# Design review: a nanobody against an Arsenophonus Tir chaperone family protein

Target sequence: MHQLAIFHQKVSLLFNHIGLEPIEKTSKQEAFSLTIDNKFYFYLGLIDQFDWYIFTDLGHVNELTQKNITILSLLHFNNLTQLRWQPIAALNEEQHLILWVKLPLYEINTYEIIDTFELLLEKSEQCVAEK

Starting nanobody (VHH) sequence: QVQLVESGGGLVQPGGRLRLSCAASGFNRGIYFLQWYRQSPGTERELVAAINGFPGSTDYGDSVKGRFTISRDNAKTTVYLEMNSLKPEDTATYYCSALEGPKPYWGRGTQVTVSS

A model of the two together, with the target as the first chain:
């Protein structure tokens, strides 16, 4: 129950940032989704008492061929950075480009959550941008 | 447009079994969050089972752990709820729900009645 309430608090902060209603106090949901510009689909979920995640599916990499996406670019995306919570690019088994980040429940503040989400969105936009 | 169609409900005796199906279509990317909820008259909808995430995980309501199993087919277009050792308190309308955007999508529901 403690981790669920903290997770709901963190998600509600993000929802408020983008103009959505906070999580209802009676909710038992361990997963949520949101959409940005009817184009980016984000999925958020509780893992355990320590961690939660945000990810987005940007579609099949073949559909991104007019964009700046190659296997090499995905490897470059994942270079070591100074970010505490760095977004990671991956391909799922259907060869969809997935961007994800794993976040702590307790040792992350509101600004860090919002900054991390905005970075994930920015990177998502870069992945689908045309040359 | 996301569409969810439940089937497989019915009348069954205590201790019996049922398999519910949720045919899911219209997702923009993939089926990452799909859940079964249930509701008895005069109560709030209650989470029964869920497939959540990447990689996918499963979760269960306390009252059904060990008796119910959520799964999906290899084509990933149908999600199942296997219900074993059914009890009268499992009587409810069962709803398939999916998350893609801020508001969940809901199927129309399928009735499960456990009675002798």

The target is a Tir chaperone family protein from Arsenophonus, or possibly one domain of it. Every structure and outcome described here is computed rather than measured. Residues are numbered sequentially along each chain, not by an antibody scheme.

The site lies mostly on the target's strands. It offers aromatic and aliphatic side chains, including Phe32, Tyr41, Tyr43, Leu44, Tyr53 and Phe55, alongside polar Ser33, Asp57 and Asn92.

In the starting nanobody, CDR1 residues Asn28, Arg29, Tyr32 and Phe33 cover much of this surface. CDR3 residues Leu99 to Pro102 meet the target at Ala31 to Ser33, Tyr41, Tyr43 and Leu20. The binder's framework Lys76 forms a salt bridge with target Glu94, while its CDR2 Asp59 sits near the like charge of target Glu30.

## Trial 1: I31G

The CDR1 mutation I31G is predicted to stabilize the complex, and it becomes part of the best design so far. Neither isoleucine nor glycine makes a lasting contact with the target here. The gains appear elsewhere in the binder: Phe33 now reaches target Phe55, and in CDR2, Phe54 meets target Trp100 and Pro55 rests against target Tyr53. Removing a bulky, branched side chain may let both loops settle closer to these aromatic residues.

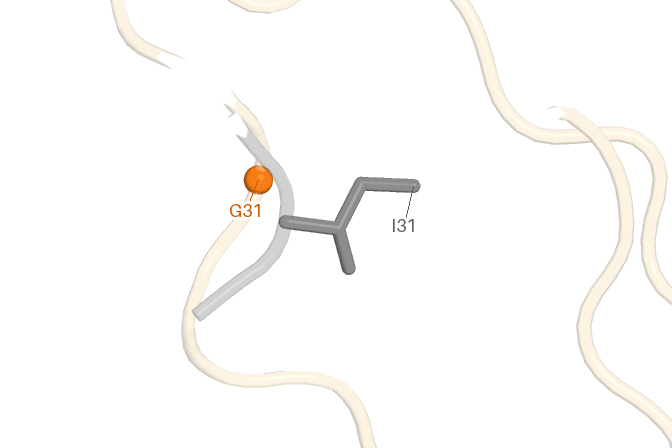
I31G, with the old side chain in gray and the new residue in orange; target residues, blue in the close-ups, are too distant to be drawn here. Only one of the repeated predictions is pictured each time, with dashes for its possible hydrogen bonds; the text counts only contacts that most of the models share.

## Trial 2: G53T

With G53T in CDR2, predicted affinity falls, so glycine stays. This position has no stable target contact before or after. Even so, binder Phe33 loses its packing against target Phe32 and Leu44, and binder Glu100 loses its hydrogen bond to target Tyr43. Threonine is larger and permits fewer backbone shapes, which may disturb how the neighboring loops sit.

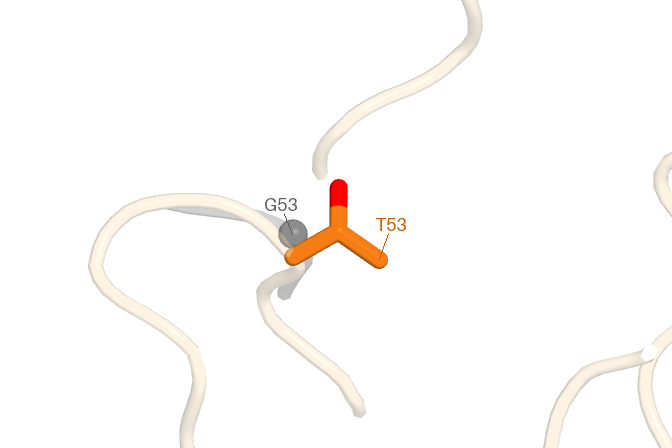
G53T in the binder, with no target residue near enough to be drawn.

## Trial 3: F54Y

F54Y brings a large predicted loss and is discarded. In CDR2, Phe54 nestles among target Phe55, Ile98 and Trp100. With tyrosine, the binder cannot be placed reliably, so its new contacts are unknown. The only addition is a hydroxyl, which suggests that this largely nonpolar patch lacks either room or a hydrogen-bond partner for it.

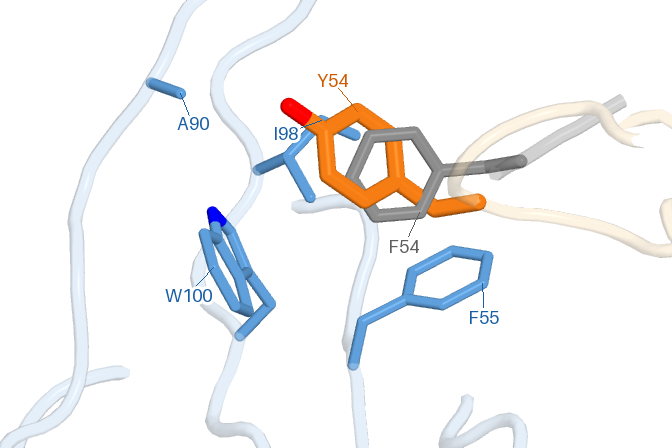
F54Y beside target Phe55, Ala90, Ile98 and Trp100.

## Trial 4: R29F

R29F, in CDR1, is predicted to be severely damaging and is not kept. The arginine lies against target Tyr41, Asp57 and Gly59 and donates a hydrogen bond to the backbone of Asp57. The variant has no convincing binding mode. A phenyl ring could in principle pack against a tyrosine, but it cannot supply that bond and is probably a poor neighbor for an aspartate.

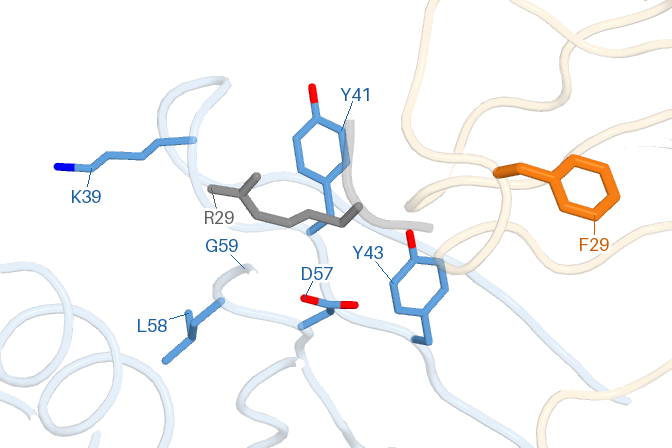
R29F laid onto the earlier pose, near target Tyr41, Asp57, Leu58 and Gly59.

## Trial 5: P102S

Predicted affinity falls sharply with P102S, and proline is retained. This CDR3 residue touches Leu20 in a target loop, whereas the serine variant yields no dependable arrangement of the two proteins. Proline offers both a nonpolar ring and a restrained backbone. Either could matter, and serine removes them together.

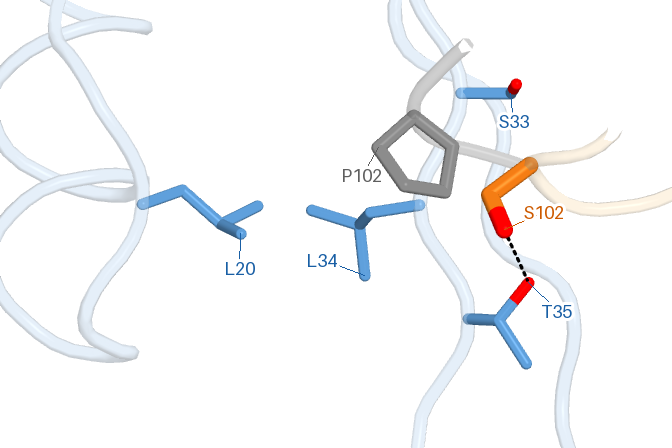
P102S with target Leu20, Ser33, Leu34 and Thr35.

## Trial 6: Y32L

Y32L is predicted to destabilize the complex greatly and is dropped. In CDR1, Tyr32 does double duty, packing against target Tyr43, Phe55 and Asp57 while hydrogen bonding to Asp57 and Asn92. With leucine, the binder's placement becomes uncertain. Hydrophobic character alone appears insufficient where the target presents aromatic and polar groups side by side.

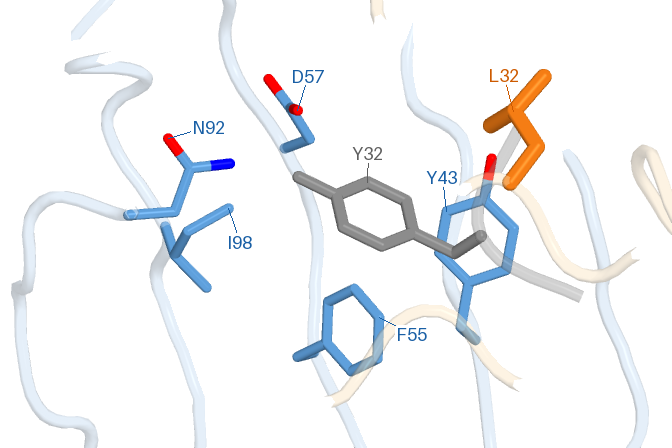
Y32L superimposed on the earlier pose, among target Tyr43, Phe55, Asp57 and Asn92.

## Trial 7: R29T

R29T gives a large predicted loss, leaving the best design so far unchanged. No reliable complex emerges to compare with arginine's contacts at target Tyr41, Asp57 and Gly59. Threonine can form hydrogen bonds, but it is short and uncharged, and it probably cannot reach the target backbone as arginine does.

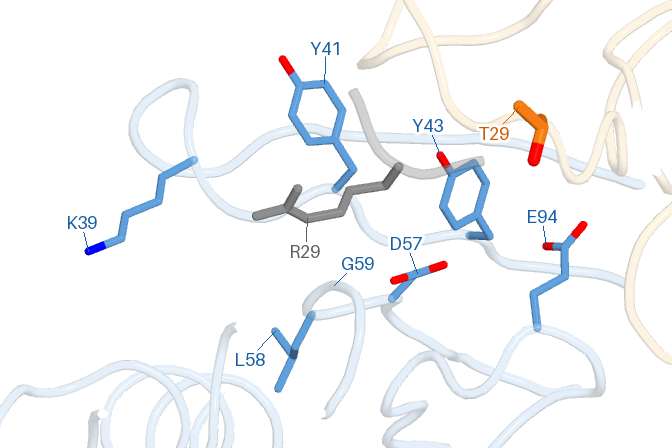
R29T laid onto the earlier pose, with target residues including Tyr41, Asp57, Gly59 and Glu94.

## Trial 8: Y32G

The mutation Y32G is predicted to be highly damaging and is set aside. Glycine removes both the ring that lies against target Tyr43 and Phe55 and the hydroxyl suited to target Asp57 and Asn92. The resulting model is too uncertain to interpret. Glycine is favorable at neighboring binder position 31, but there it replaces a side chain with no steady partner on the target.

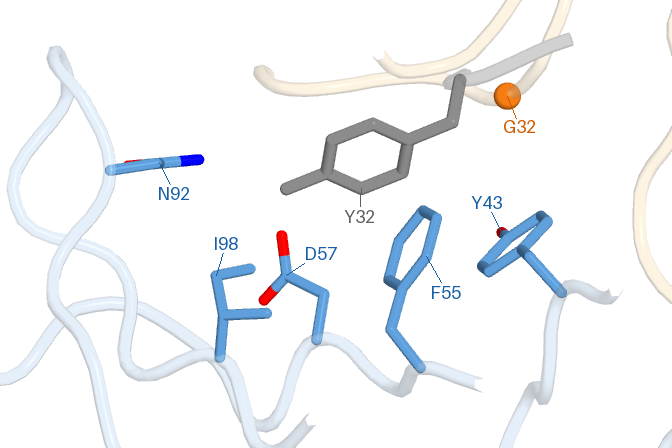
Y32G overlaid on the earlier pose, beside target Tyr43, Phe55, Asp57 and Asn92.

## Trial 9: R29Q

With R29Q, predicted affinity falls steeply, so arginine remains. Glutamine keeps a flexible chain and a hydrogen-bond donor, yet the variant finds no well-defined position on the target. Polarity alone therefore seems unable to replace arginine beside target Tyr41 and Asp57. Its greater reach, its positive charge or both may be needed.

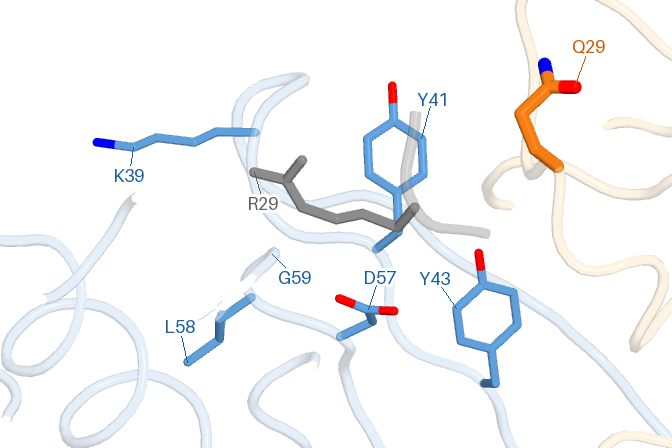
R29Q placed on the earlier pose, near target Tyr41, Asp57, Leu58 and Gly59.

## Trial 10: N52G

N52G, in CDR2, is predicted to destabilize the complex severely and is rejected. The asparagine only grazes target Ala31 and Tyr53, yet without it no trustworthy binding mode is found. Such light contacts do not explain the size of the effect. One possibility is that binder Asn52 helps shape the loop that presents Phe54.

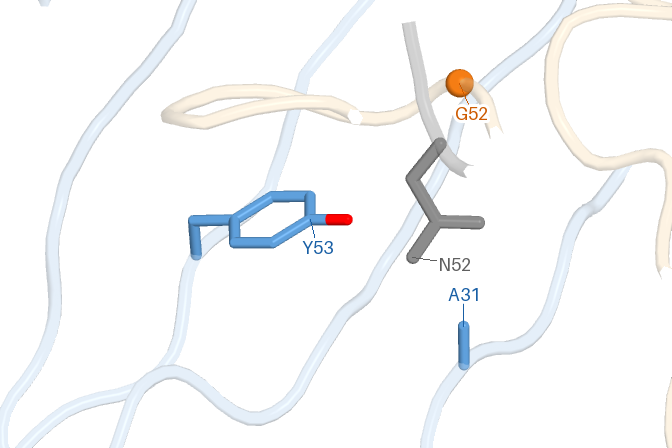
N52G next to target Ala31 and Tyr53.

## Trial 11: R29N

A large predicted loss follows R29N, which is not carried forward. Asparagine offers an amide on a much shorter chain than arginine's, and the binder's position is again unresolved. Aromatic, hydroxyl and amide replacements all fare poorly here, consistent with a need for a long, positively charged side chain between target Tyr41 and Asp57.

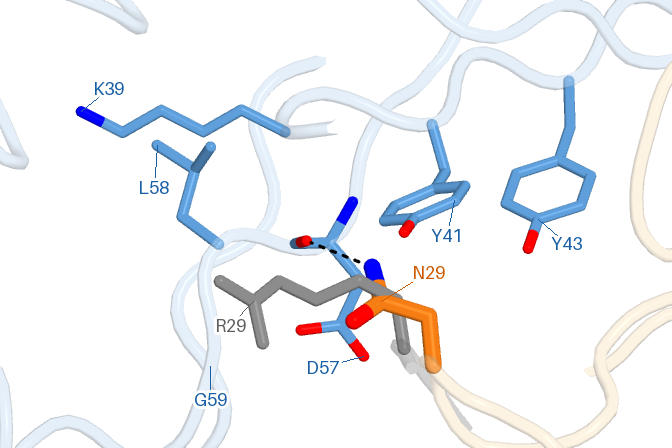
R29N with target residues including Lys39, Tyr41, Asp57 and Gly59.

## Trial 12: L99S

L99S, in CDR3, is predicted to be damaging and is not adopted. Leucine rests against target Ala31. Serine instead contacts target Phe32 and forms hydrogen bonds with target Ser33, and the whole binder shifts.

In the new pose, binder Phe33 touches target Ser33, binder Glu44 forms a salt bridge with target Lys28, and binder Ser97 hydrogen bonds to target Gln29. In exchange, binder Phe33 leaves target Phe55, binder Pro55 leaves target Tyr53, and binder Glu100 loses its bond to target Tyr43. The added polar contacts apparently do not make up for a poorer fit on the aromatic surface.

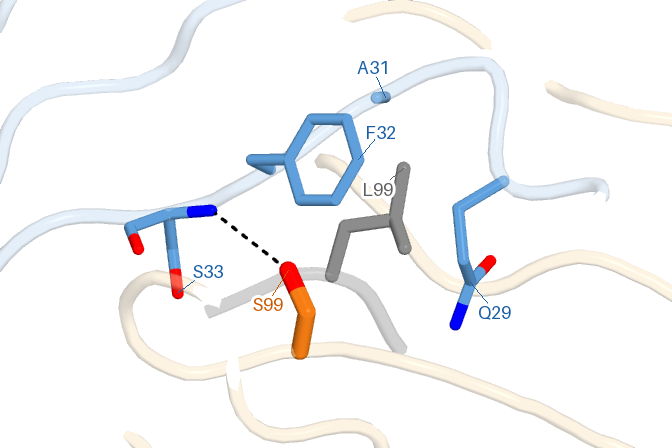
L99S, with the old binder laid onto the new pose, beside target Gln29, Ala31, Phe32 and Ser33.

## Trial 13: E100G

Predicted affinity falls a long way with E100G, so glutamate is kept. This CDR3 side chain lies along target Tyr41 and hydrogen bonds to target Tyr43. The glycine variant cannot be positioned with confidence. Losing those interactions is a plausible cause, though a looser loop could also contribute.

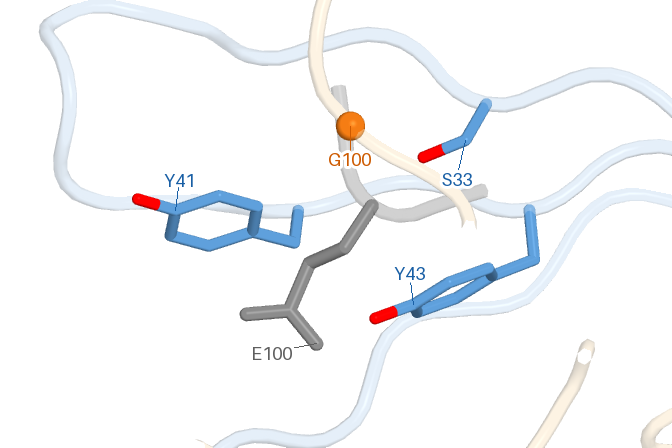
E100G superimposed on the earlier pose, with target Ser33, Tyr41 and Tyr43.

## Trial 14: F54S

F54S is predicted to be strongly damaging and is discarded. Serine is small and polar, a poor substitute for the ring lodged against target Phe55, Ile98 and Trp100, and no clear binding mode remains. Together with F54Y, this suggests that the patch prefers a side chain that is both large and nonpolar.

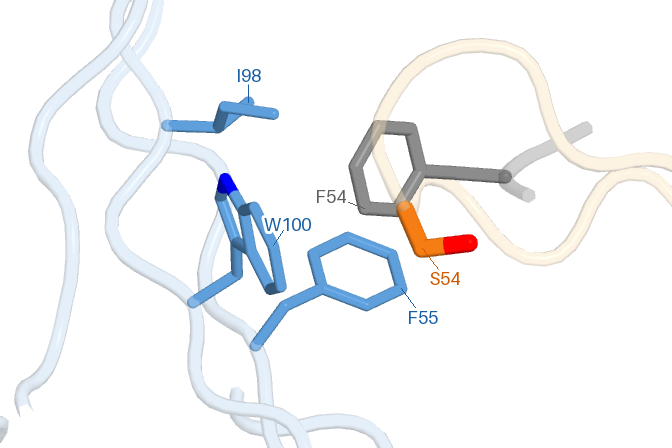
F54S facing target Phe55, Ile98 and Trp100.

## Trial 15: L99I

Predicted affinity rises with L99I, making I31G+L99I the best design so far. Where leucine touches target Ala31, isoleucine also reaches target Phe32. Binder Arg29 gains a salt bridge with target Asp57, binder Glu100 packs against target Tyr43, and binder Pro104 meets target Gln29. Meanwhile, the binder gives up Asn28's hydrogen bond to target Tyr41, Phe33's contact with target Phe32, and Lys76's salt bridge with target Glu94.

Serine at this position also touches target Phe32, so that contact alone is an unlikely explanation. Isoleucine stays hydrophobic while branching nearer the backbone, which may seat CDR3 better without pulling the binder off the aromatic surface.

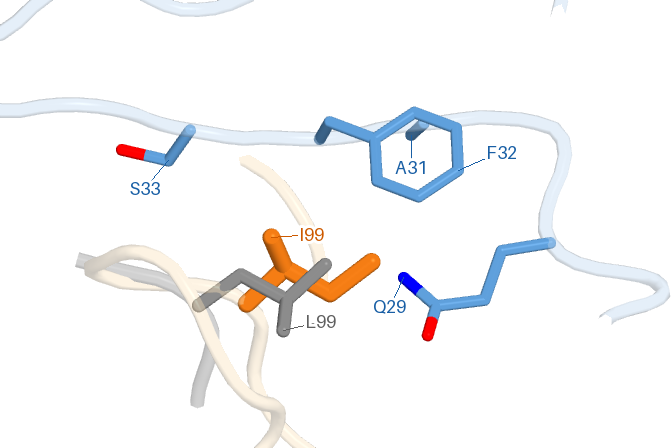
L99I beside target Gln29, Ala31, Phe32 and Ser33.

## Trial 16: P104T

P104T produces a large predicted loss against I31G+L99I and is not kept. In CDR3, proline leans on target Gln29, whereas threonine has no persistent target contact. Binder Arg29 also loses its salt bridge with target Asp57, binder Phe33 parts from target Leu44, and binder Ile99 from target Phe32. Such scattered losses suggest that proline's rigidity helps orient the wider interface.

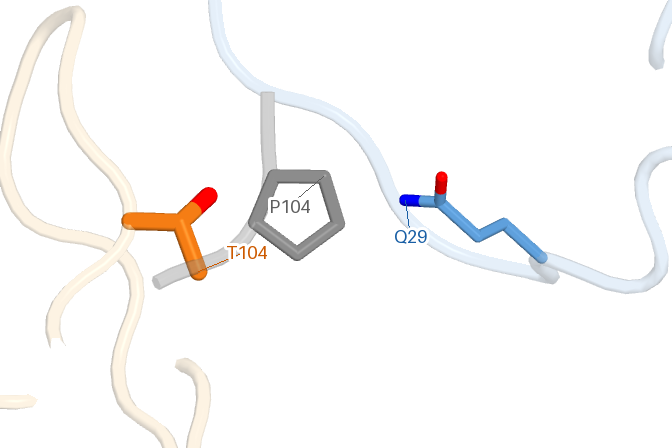
P104T near target Gln29.

## Trial 17: Y32F

Y32F is predicted to destabilize the complex greatly, so tyrosine stays. Phenylalanine retains a ring that could pack against target Tyr43 and Phe55, but it lacks the hydroxyl for bonding to target Asp57 and Asn92. The variant has no reliable pose. Leucine and glycine also lack this group, and this smaller change points to the hydroxyl as an important part of the fit.

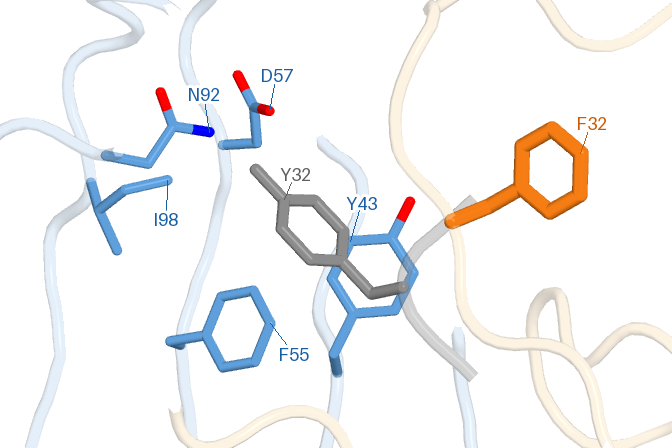
Y32F laid onto the earlier pose, among target Tyr43, Phe55, Asp57 and Asn92.

## Trial 18: F33L

With F33L in CDR1, predicted affinity falls sharply, and the mutation is dropped. Phenylalanine spans target Ala31, Tyr43, Leu44 and Tyr53, of which leucine reaches only Ala31 and Tyr43. The salt bridge between binder Arg29 and target Asp57 also disappears. A broad, flat ring seems to cover this patch in a way that the smaller aliphatic side chain cannot.

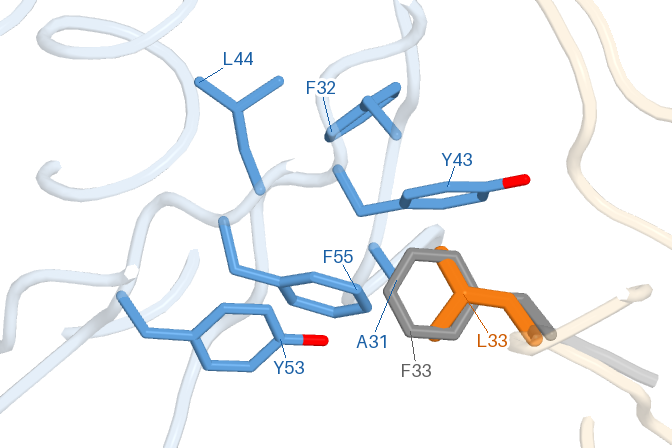
F33L with target Ala31, Phe32, Tyr43, Leu44, Tyr53 and Phe55.

## The final design

The best design overall is I31G+L99I. It shows a large predicted gain over the starting nanobody, and its interface is modelled with confidence.

Final sequence: QVQLVESGGGLVQPGGRLRLSCAASGFNRGGYFLQWYRQSPGTERELVAAINGFPGSTDYGDSVKGRFTISRDNAKTTVYLEMNSLKPEDTATYYCSAIEGPKPYWGRGTQVTVSS

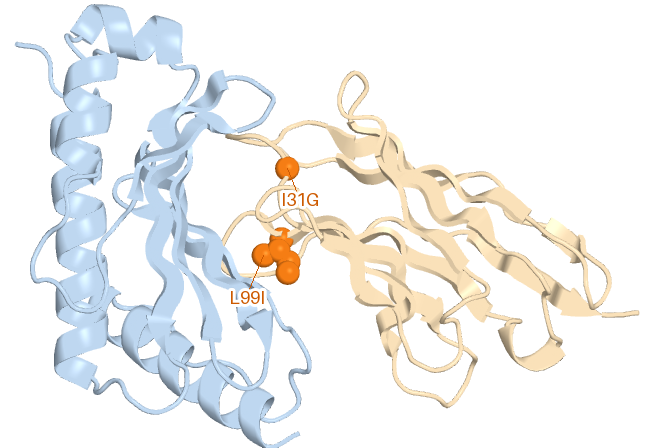
The whole final complex, with the target in pale blue, the binder in pale orange and the changed residues, I31G+L99I, as orange spheres.

## What this target wants from a binder

The predictions favor a binder that covers the target's aromatic strand surface and supplies polar partners around target Asp57. In CDR1, that means long, positively charged Arg29 for target Tyr41 and Asp57, Tyr32 with its hydroxyl for target Asp57 and Asn92, and the full ring of Phe33 across target Tyr43, Leu44 and Tyr53. In CDR2, it means nonpolar Phe54 against target Phe55, Ile98 and Trp100. In CDR3, branched, hydrophobic Ile99 suits target Ala31 and Phe32, and Glu100 provides a hydrogen-bond partner for target Tyr43.

Loop shape appears to matter as well. The predictions favor the binder's Gly31, Asn52 and Gly53 despite little or no direct contact, and they favor its Pro102 and Pro104 over the small polar replacements tried.

They argue against shortening and neutralizing binder Arg29, shrinking the contacting aromatic residues, or trading aromatic packing for extra polar contacts. Even swapping phenylalanine and tyrosine is risky, since a hydroxyl is favored at binder position 32 and strongly disfavored at position 54.